Variants of a minibinder against an AbrB/MazE/SpoVT family protein

The starting design is a 74-residue minibinder that rests two helices and their connecting loop against strands and loops of its target, an AbrB/MazE/SpoVT family DNA-binding domain-containing protein from Bacillaceae. All structures and changes in binding described here are computed predictions, unconfirmed by experiment.

Target sequence: MSNNVIIKDILKINLNGQLYIPKAIRNFLPFKEGEMVSVYQKGSDIIIEKSLKENIYNNCVFHFGGITIPAEIRKLQKIDHKSLLAMELSIGGEKLILRK

Starting design: SDAEKDRAAASIVAMGIGALESEDAEGYDVGSIVAIHKKQSPDMQRRLRRAFERHLRRNPGDEIGRALLDALRQ

This is the structural model for those sequences.
């Protein structure tokens, strides 16, 4: 059973650690302008999902189709603006997954 | 707090500029970003203008930042 759909094979974050989500993909996500999303590590993956109230530590604000990946996560995963990432969408459209 | 609101304004400014630079942020332009800014409270709009001004002092050649601030002032 496939749990994820690859939606972009090559993605880069910018110099400031910011990731922008294509408009077509945004339509499947429960992310709204100015709302918080949770950004955290799961192994070598970076997970982005709608923020739950009790998970306030990893919260980032969703602006203009994008988020800033926290600097601590970028450091631990060893990613920067030169890294090539894949973006996947979970079944049901609840989560984005970033992979090297 | 004032510091938290100023940090939020700076983040909003940076994300808007980044969106107009990004090949992935389809559907945003100067007008649509400024429309979102103009829906903010008067206090937040004042903080956004100050944050744009600070950004342009650090980055005087940033034409995108200039276009956004100019449109926000209209």

In the binder's first helix, Met15 lies among target Gln18, Tyr20, His63, Phe64, Gly66 and Ile67. Binder Ala19, Ser22, Asp24 and Ala25 gather around target Tyr20, while binder Ile12, Tyr28, Ile33, Ile36 and His37 surround target Phe64. All mutations below are in the binder.

The first variant changes Ser11 to His, where the serine, in the first helix, only grazes target His63. Relative to the starting design, predicted affinity is greatly raised. The histidine donates or accepts a hydrogen bond at target Thr68, which serine is probably too short to reach. His11 is carried forward.

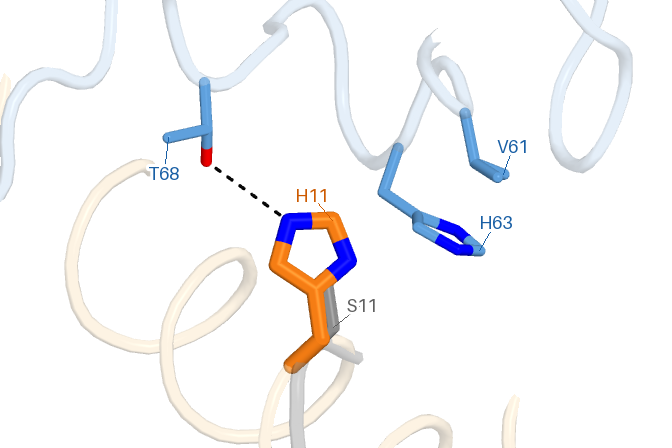
Ser11 to His near target Val61, His63 and Thr68, with the old side chain gray, the new one orange and target residues blue. Each close-up shows one of several predicted models, with close polar atoms joined by dashes; the description keeps to bonds found in a majority of the models.

Gly18 to Thr is paired with Ala19 to Val in the first helix. The glycine brushes target Asn14, Gln18 and Tyr20, and the alanine rests on Tyr20 with a backbone hydrogen bond. Per the model, the pair severely impairs recognition of the target. No reliable bound arrangement emerges; branched side chains may not fit so close to the target.

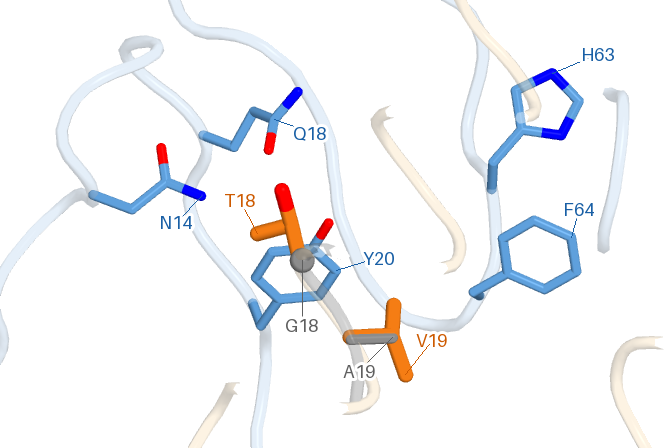
Gly18 to Thr and Ala19 to Val, overlaid on the earlier pose, near target Asn14, Gln18 and Tyr20.

Ile12 to Met and Ile36 to Tyr alter both helices, where Ile12 touches target His63 and Phe64, and Ile36 touches target Glu33 and Phe64. With both in place, computed affinity rises, and both are kept. Met12 retains the same partners, Tyr36 adds target His63, and binder Tyr28 gains a hydrogen bond to the backbone of target Gly65. Fuller coverage of this target loop may explain the joint gain.

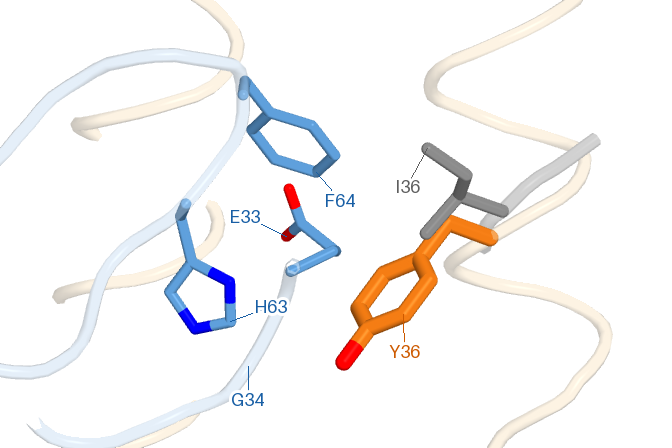
Ile36 to Tyr beside target Glu33, His63 and Phe64.

Consider Ala14 to Ile with Met15 to Gly. The alanine skims target Gln18 and Tyr20, whereas the methionine packs against these and His63, Gly66 and Ile67. Relative to the best design so far, predicted affinity is sharply lowered. Ile14 meets target Asn16 and Gln18, but Gly15 keeps only the backbone hydrogen bond to target Tyr20, and binder His11 loses its contacts. The new packing probably cannot offset the vacated space.

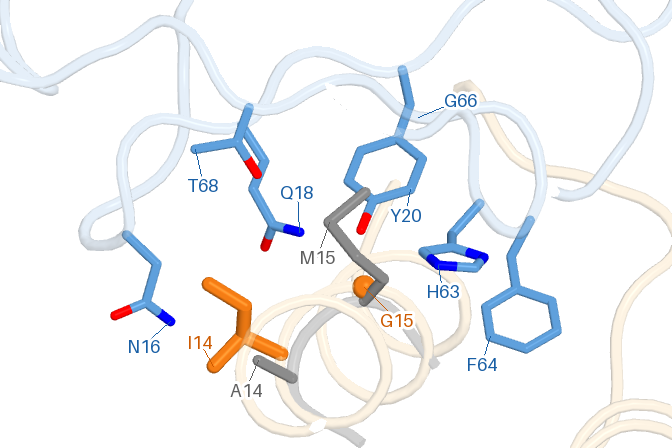
Ala14 to Ile and Met15 to Gly among target Asn16, Gln18, Tyr20 and His63.

Another variant combines Met15 to Gln, in that same central site, with Tyr36 to Thr, replacing the ring that covers target Glu33, His63 and Phe64. The model indicates greatly impaired recognition. Gln15 hydrogen-bonds to target Gln18, Thr68 and the Gly66 backbone but packs less widely, and Thr36 misses His63. Buried polar groups must shed water, so the new bonds may not repay the lost packing.

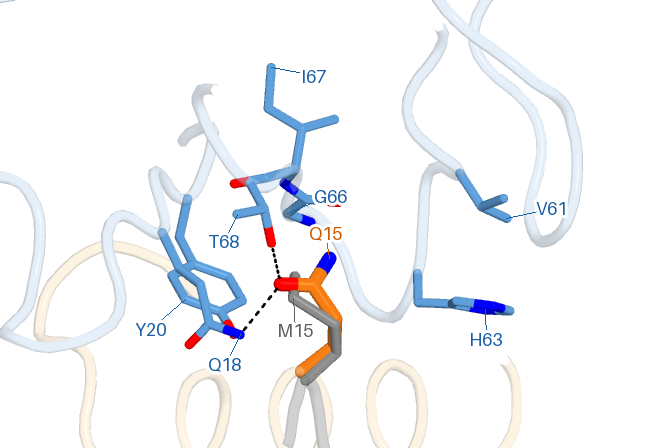
Met15 to Gln among target Gln18, Tyr20, His63, Gly66 and Thr68.

In the binder's loop, Ser22 to Thr accompanies Tyr28 to Glu. The serine leans on target Tyr20; the tyrosine lies against target Phe64 and Gly65 and bonds to the latter's backbone. When both are introduced, expected affinity falls steeply. The binder cannot be placed with confidence, though a carboxylate would plausibly be a poor substitute for a ring beside Phe64.

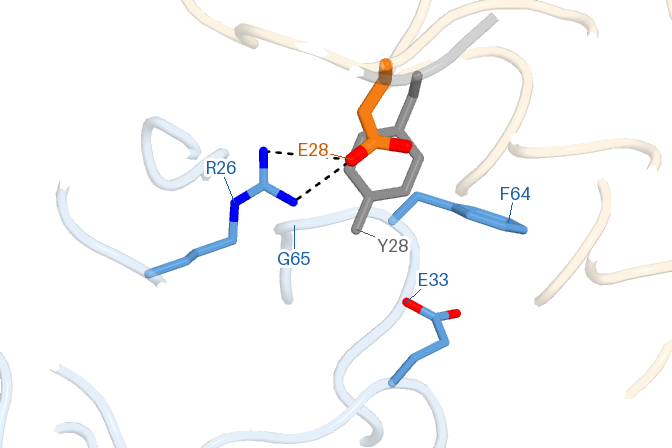
Tyr28 to Glu near target Arg26, Phe64 and Gly65.

Take Met12 to Leu with Ala25 to Gly, where the methionine contacts target His63 and Phe64 and the alanine contacts target Tyr20. Predicted affinity is much lower than for the best design so far. Leu12 keeps the same neighbors, while Gly25 hardly reaches Tyr20. A missing methyl group and a looser loop could be responsible, although leucine's different shape cannot be excluded.

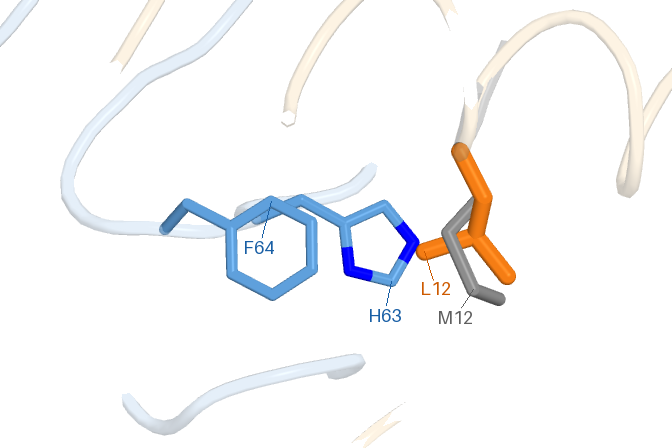
Met12 to Leu beside target His63 and Phe64.

Ala14 to Val and Gly16 to Met enlarge first-helix residues that make only glancing contact, the former with target Gln18 and Tyr20, the latter with target Phe64. According to the model, recognition suffers badly. Val14 stays peripheral, while Met16 settles on Phe64 and binder Met12 and Ile33 lose touch with it. The added bulk seems to displace existing packing.

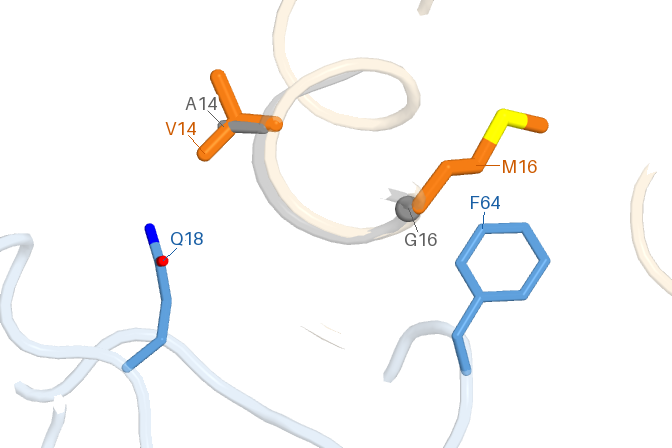
Ala14 to Val and Gly16 to Met near target Gln18 and Phe64.

Tyr36 to Asn, on its own, replaces the second-helix ring lying against target Glu33, His63 and Phe64. With this mutation, computed affinity falls. Asn36 reaches only Phe64, which gains contact with binder His37 but loses binder Met12. A large side chain is apparently needed to span these target loops.

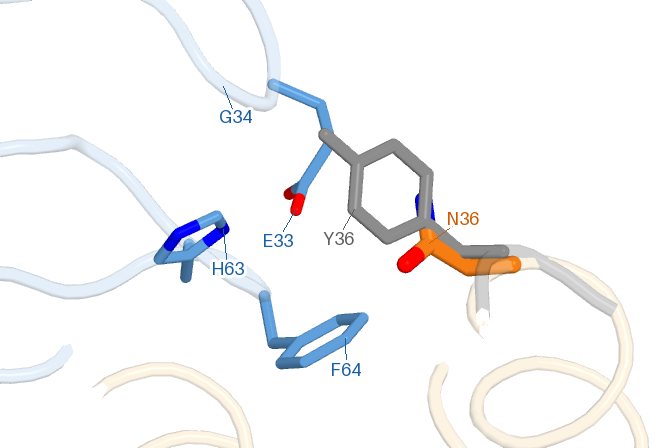
Tyr36 to Asn beside target Glu33, His63 and Phe64.

Consider Gly18 to Lys together with His37 to Trp. The glycine sits lightly against target Asn14, Gln18 and Tyr20, and the histidine just reaches target Phe64. Predicted affinity is greatly lowered. There is no dependable model of the complex, but either larger residue could crowd the interface.

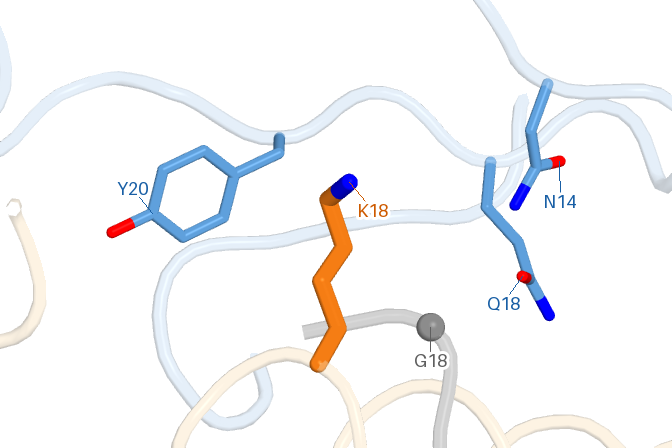
Gly18 to Lys near target Asn14, Gln18 and Tyr20.

His11 to Ser restores the starting residue where histidine touches target Val61 and hydrogen-bonds to target Thr68. Per the model, this impairs recognition. Serine loses both interactions and merely brushes target His63, supporting the idea that reach matters here.

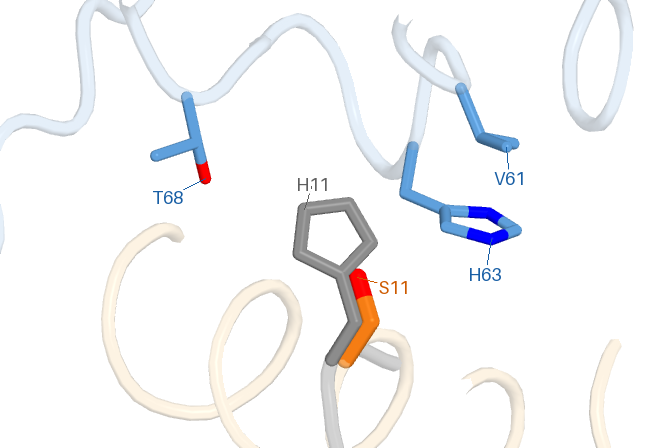
His11 to Ser near target Val61, His63 and Thr68.

Glu26 to Arg reverses the charge of a loop residue that bonds to the backbone of target Lys23 and, through its own backbone, to target Arg26. When arginine goes in, expected affinity drops sharply. Only the bond to target Arg26 survives, and a positive side chain is probably unwelcome beside these basic residues.

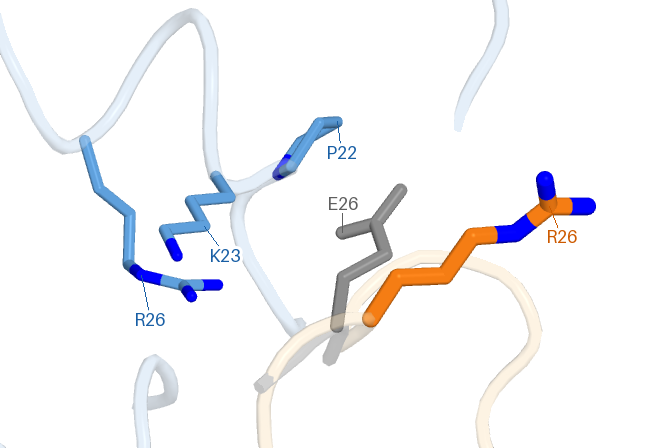
Binder Glu26 to Arg beside target Pro22, Lys23 and Arg26.

Now take Met12 to Ser with Asp24 to Asn. The methionine lies on target His63 and Phe64; the aspartate forms a salt bridge with target Lys8 and touches Tyr20 and Pro22. Predicted affinity is about unchanged, and neither mutation is kept. Ser12 hydrogen-bonds to His63 and Asn24 to the Tyr20 backbone, perhaps balancing the lost packing and charge pairing.

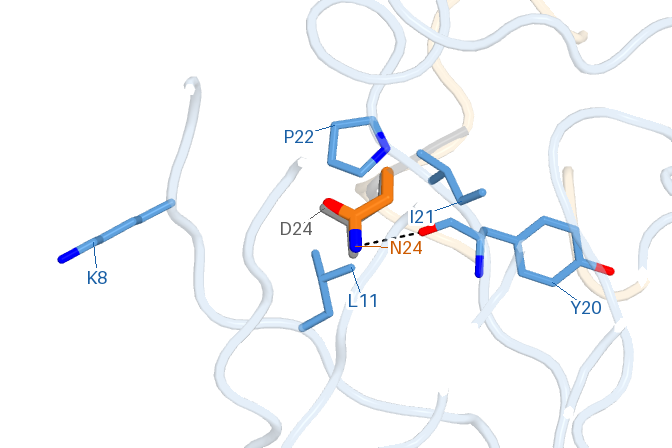
Asp24 to Asn near target Lys8, Tyr20 and Pro22.

Gly18 to Val and Tyr36 to Gln replace the glycine facing target Asn14, Gln18 and Tyr20 and the ring spanning target Glu33, His63 and Phe64. Modelled recognition is severely impaired, and the binder's placement is uncertain. Every replacement of Gly18 so far shares this result, suggesting a lack of room, although each comes with a second mutation.

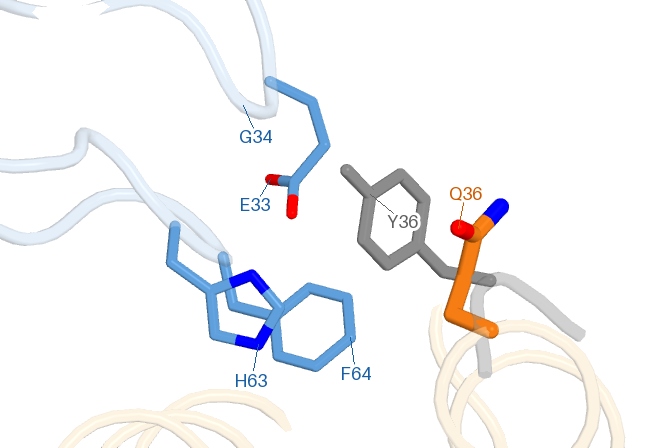
Tyr36 to Gln beside target Glu33, His63 and Phe64.

Met15 to Ser and Tyr28 to Asp change the methionine lodged between target Tyr20 and His63 and the tyrosine on target Phe64 and Gly65. With both introduced, computed affinity falls steeply. No trustworthy arrangement is obtained; short polar side chains presumably cannot supply the packing of the originals.

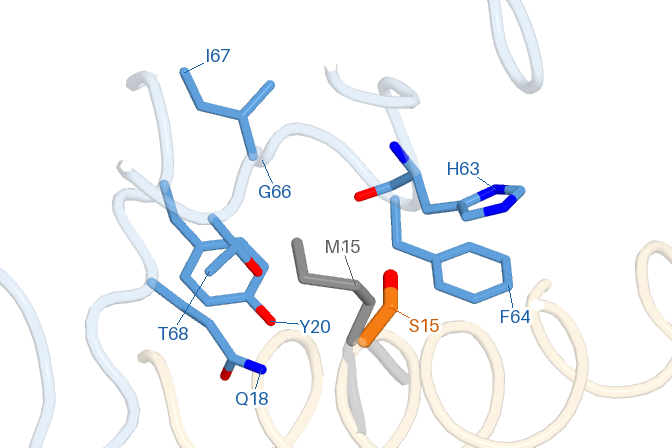
Met15 to Ser, overlaid on the earlier pose, among target Gln18, Tyr20, His63 and Ile67.

Consider Tyr28 to Leu with Tyr36 to Asn. Both tyrosines flank target Phe64, the first also engaging target Gly65 and the second Glu33 and His63. Predicted affinity is greatly lowered. Each replacement touches only Phe64, and the Gly65 hydrogen bond disappears. Since the loss exceeds that from Asn36 alone, Tyr28 probably offers something that leucine's hydrophobic contact does not.

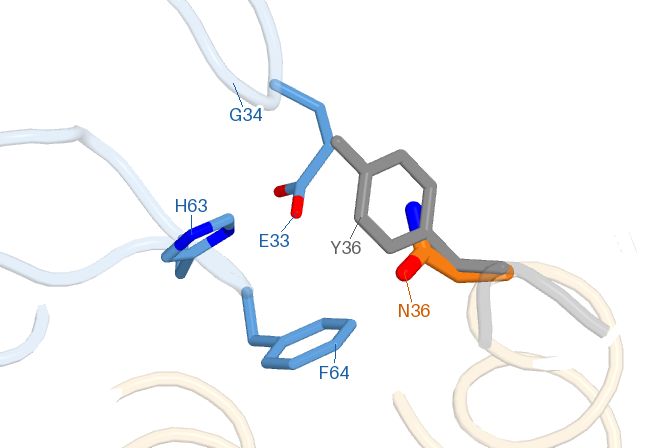
Tyr36 to Asn near target Glu33, Gly34, His63 and Phe64.

Glu26 to Asp shortens the acid that bonds to target Lys23 and Arg26, while His37 to Met replaces a residue at the edge of target Phe64. Per the model, the pair enhances recognition, and both are carried forward. Asp26 keeps the hydrogen bonds, packs against Lys23 and forms a salt bridge with target Arg26, and Met37 rests on Phe64. Either could account for the gain, which comes despite binder Asp24 losing its salt bridge to target Lys8.

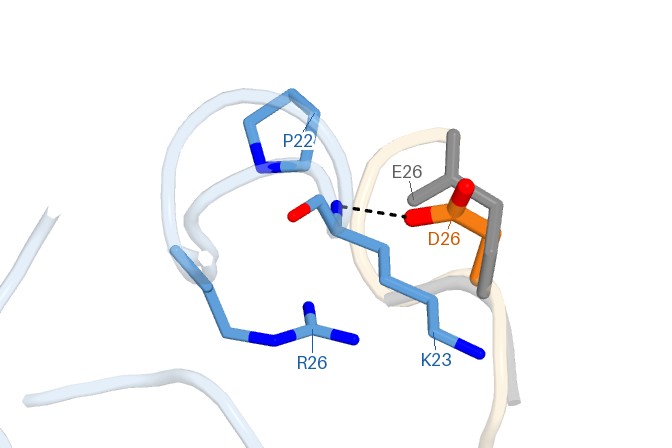
Binder Glu26 to Asp beside target Pro22, Lys23 and Arg26.

Met12 to Phe and Tyr36 to Asp alter residues that share target His63 and Phe64, with the tyrosine also touching target Glu33. When both go in, expected affinity falls. Phe12 keeps the same partners, but Asp36 loses His63 and brings its negative charge close to Glu33, where repulsion likely contributes.

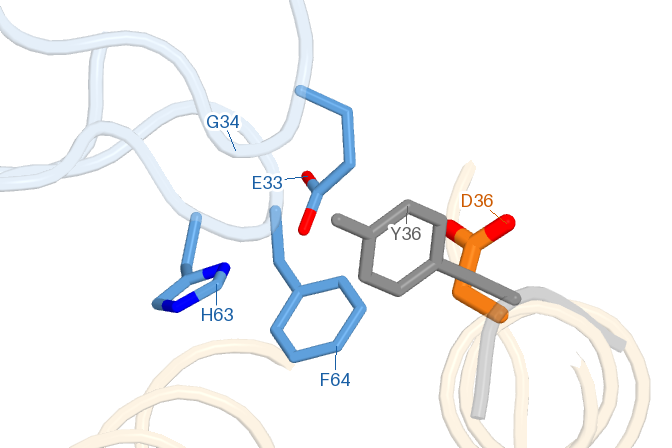
Tyr36 to Asp beside target Glu33, His63 and Phe64.

The best design overall carries Ser11 to His, Ile12 to Met, Glu26 to Asp, Ile36 to Tyr and His37 to Met. It is predicted to bind far better than the starting design, and its interface is modelled with confidence.

Final design: SDAEKDRAAAHMVAMGIGALESEDADGYDVGSIVAYMKKQSPDMQRRLRRAFERHLRRNPGDEIGRALLDALRQ

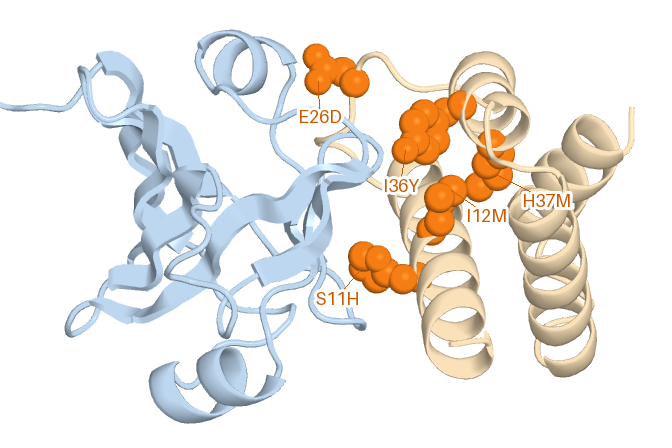
The final complex, with the target pale blue, the binder pale orange and side chains that differ from the start as orange spheres.

The predictions favor a binder that encloses target Tyr20 and Phe64. On the Tyr20 side, they favor a long, flexible hydrophobic residue at binder position 15, as in methionine, with small residues close by: Gly18, Ala19 and Ala25. Around Phe64, they favor binder Tyr28 and Tyr36, whose rings also reach neighboring target residues, supported by Met12, Ile33 and Met37. Position 12 appears less demanding, since serine is tolerated there alongside Asn24. At the edges, the preferred binder residues are His11, long enough to hydrogen-bond to target Thr68, and an acid at position 26, facing target Lys23 and Arg26.

The predictions argue against a positive charge at binder position 26, serine at 11 and a short polar residue at 36, each tested alone. Paired mutations also caution against added bulk at 16, 18 or 19, glycine at 25, an acid beside target Glu33, and giving up the packing of Met15 or Tyr28, even where new hydrogen bonds form in exchange.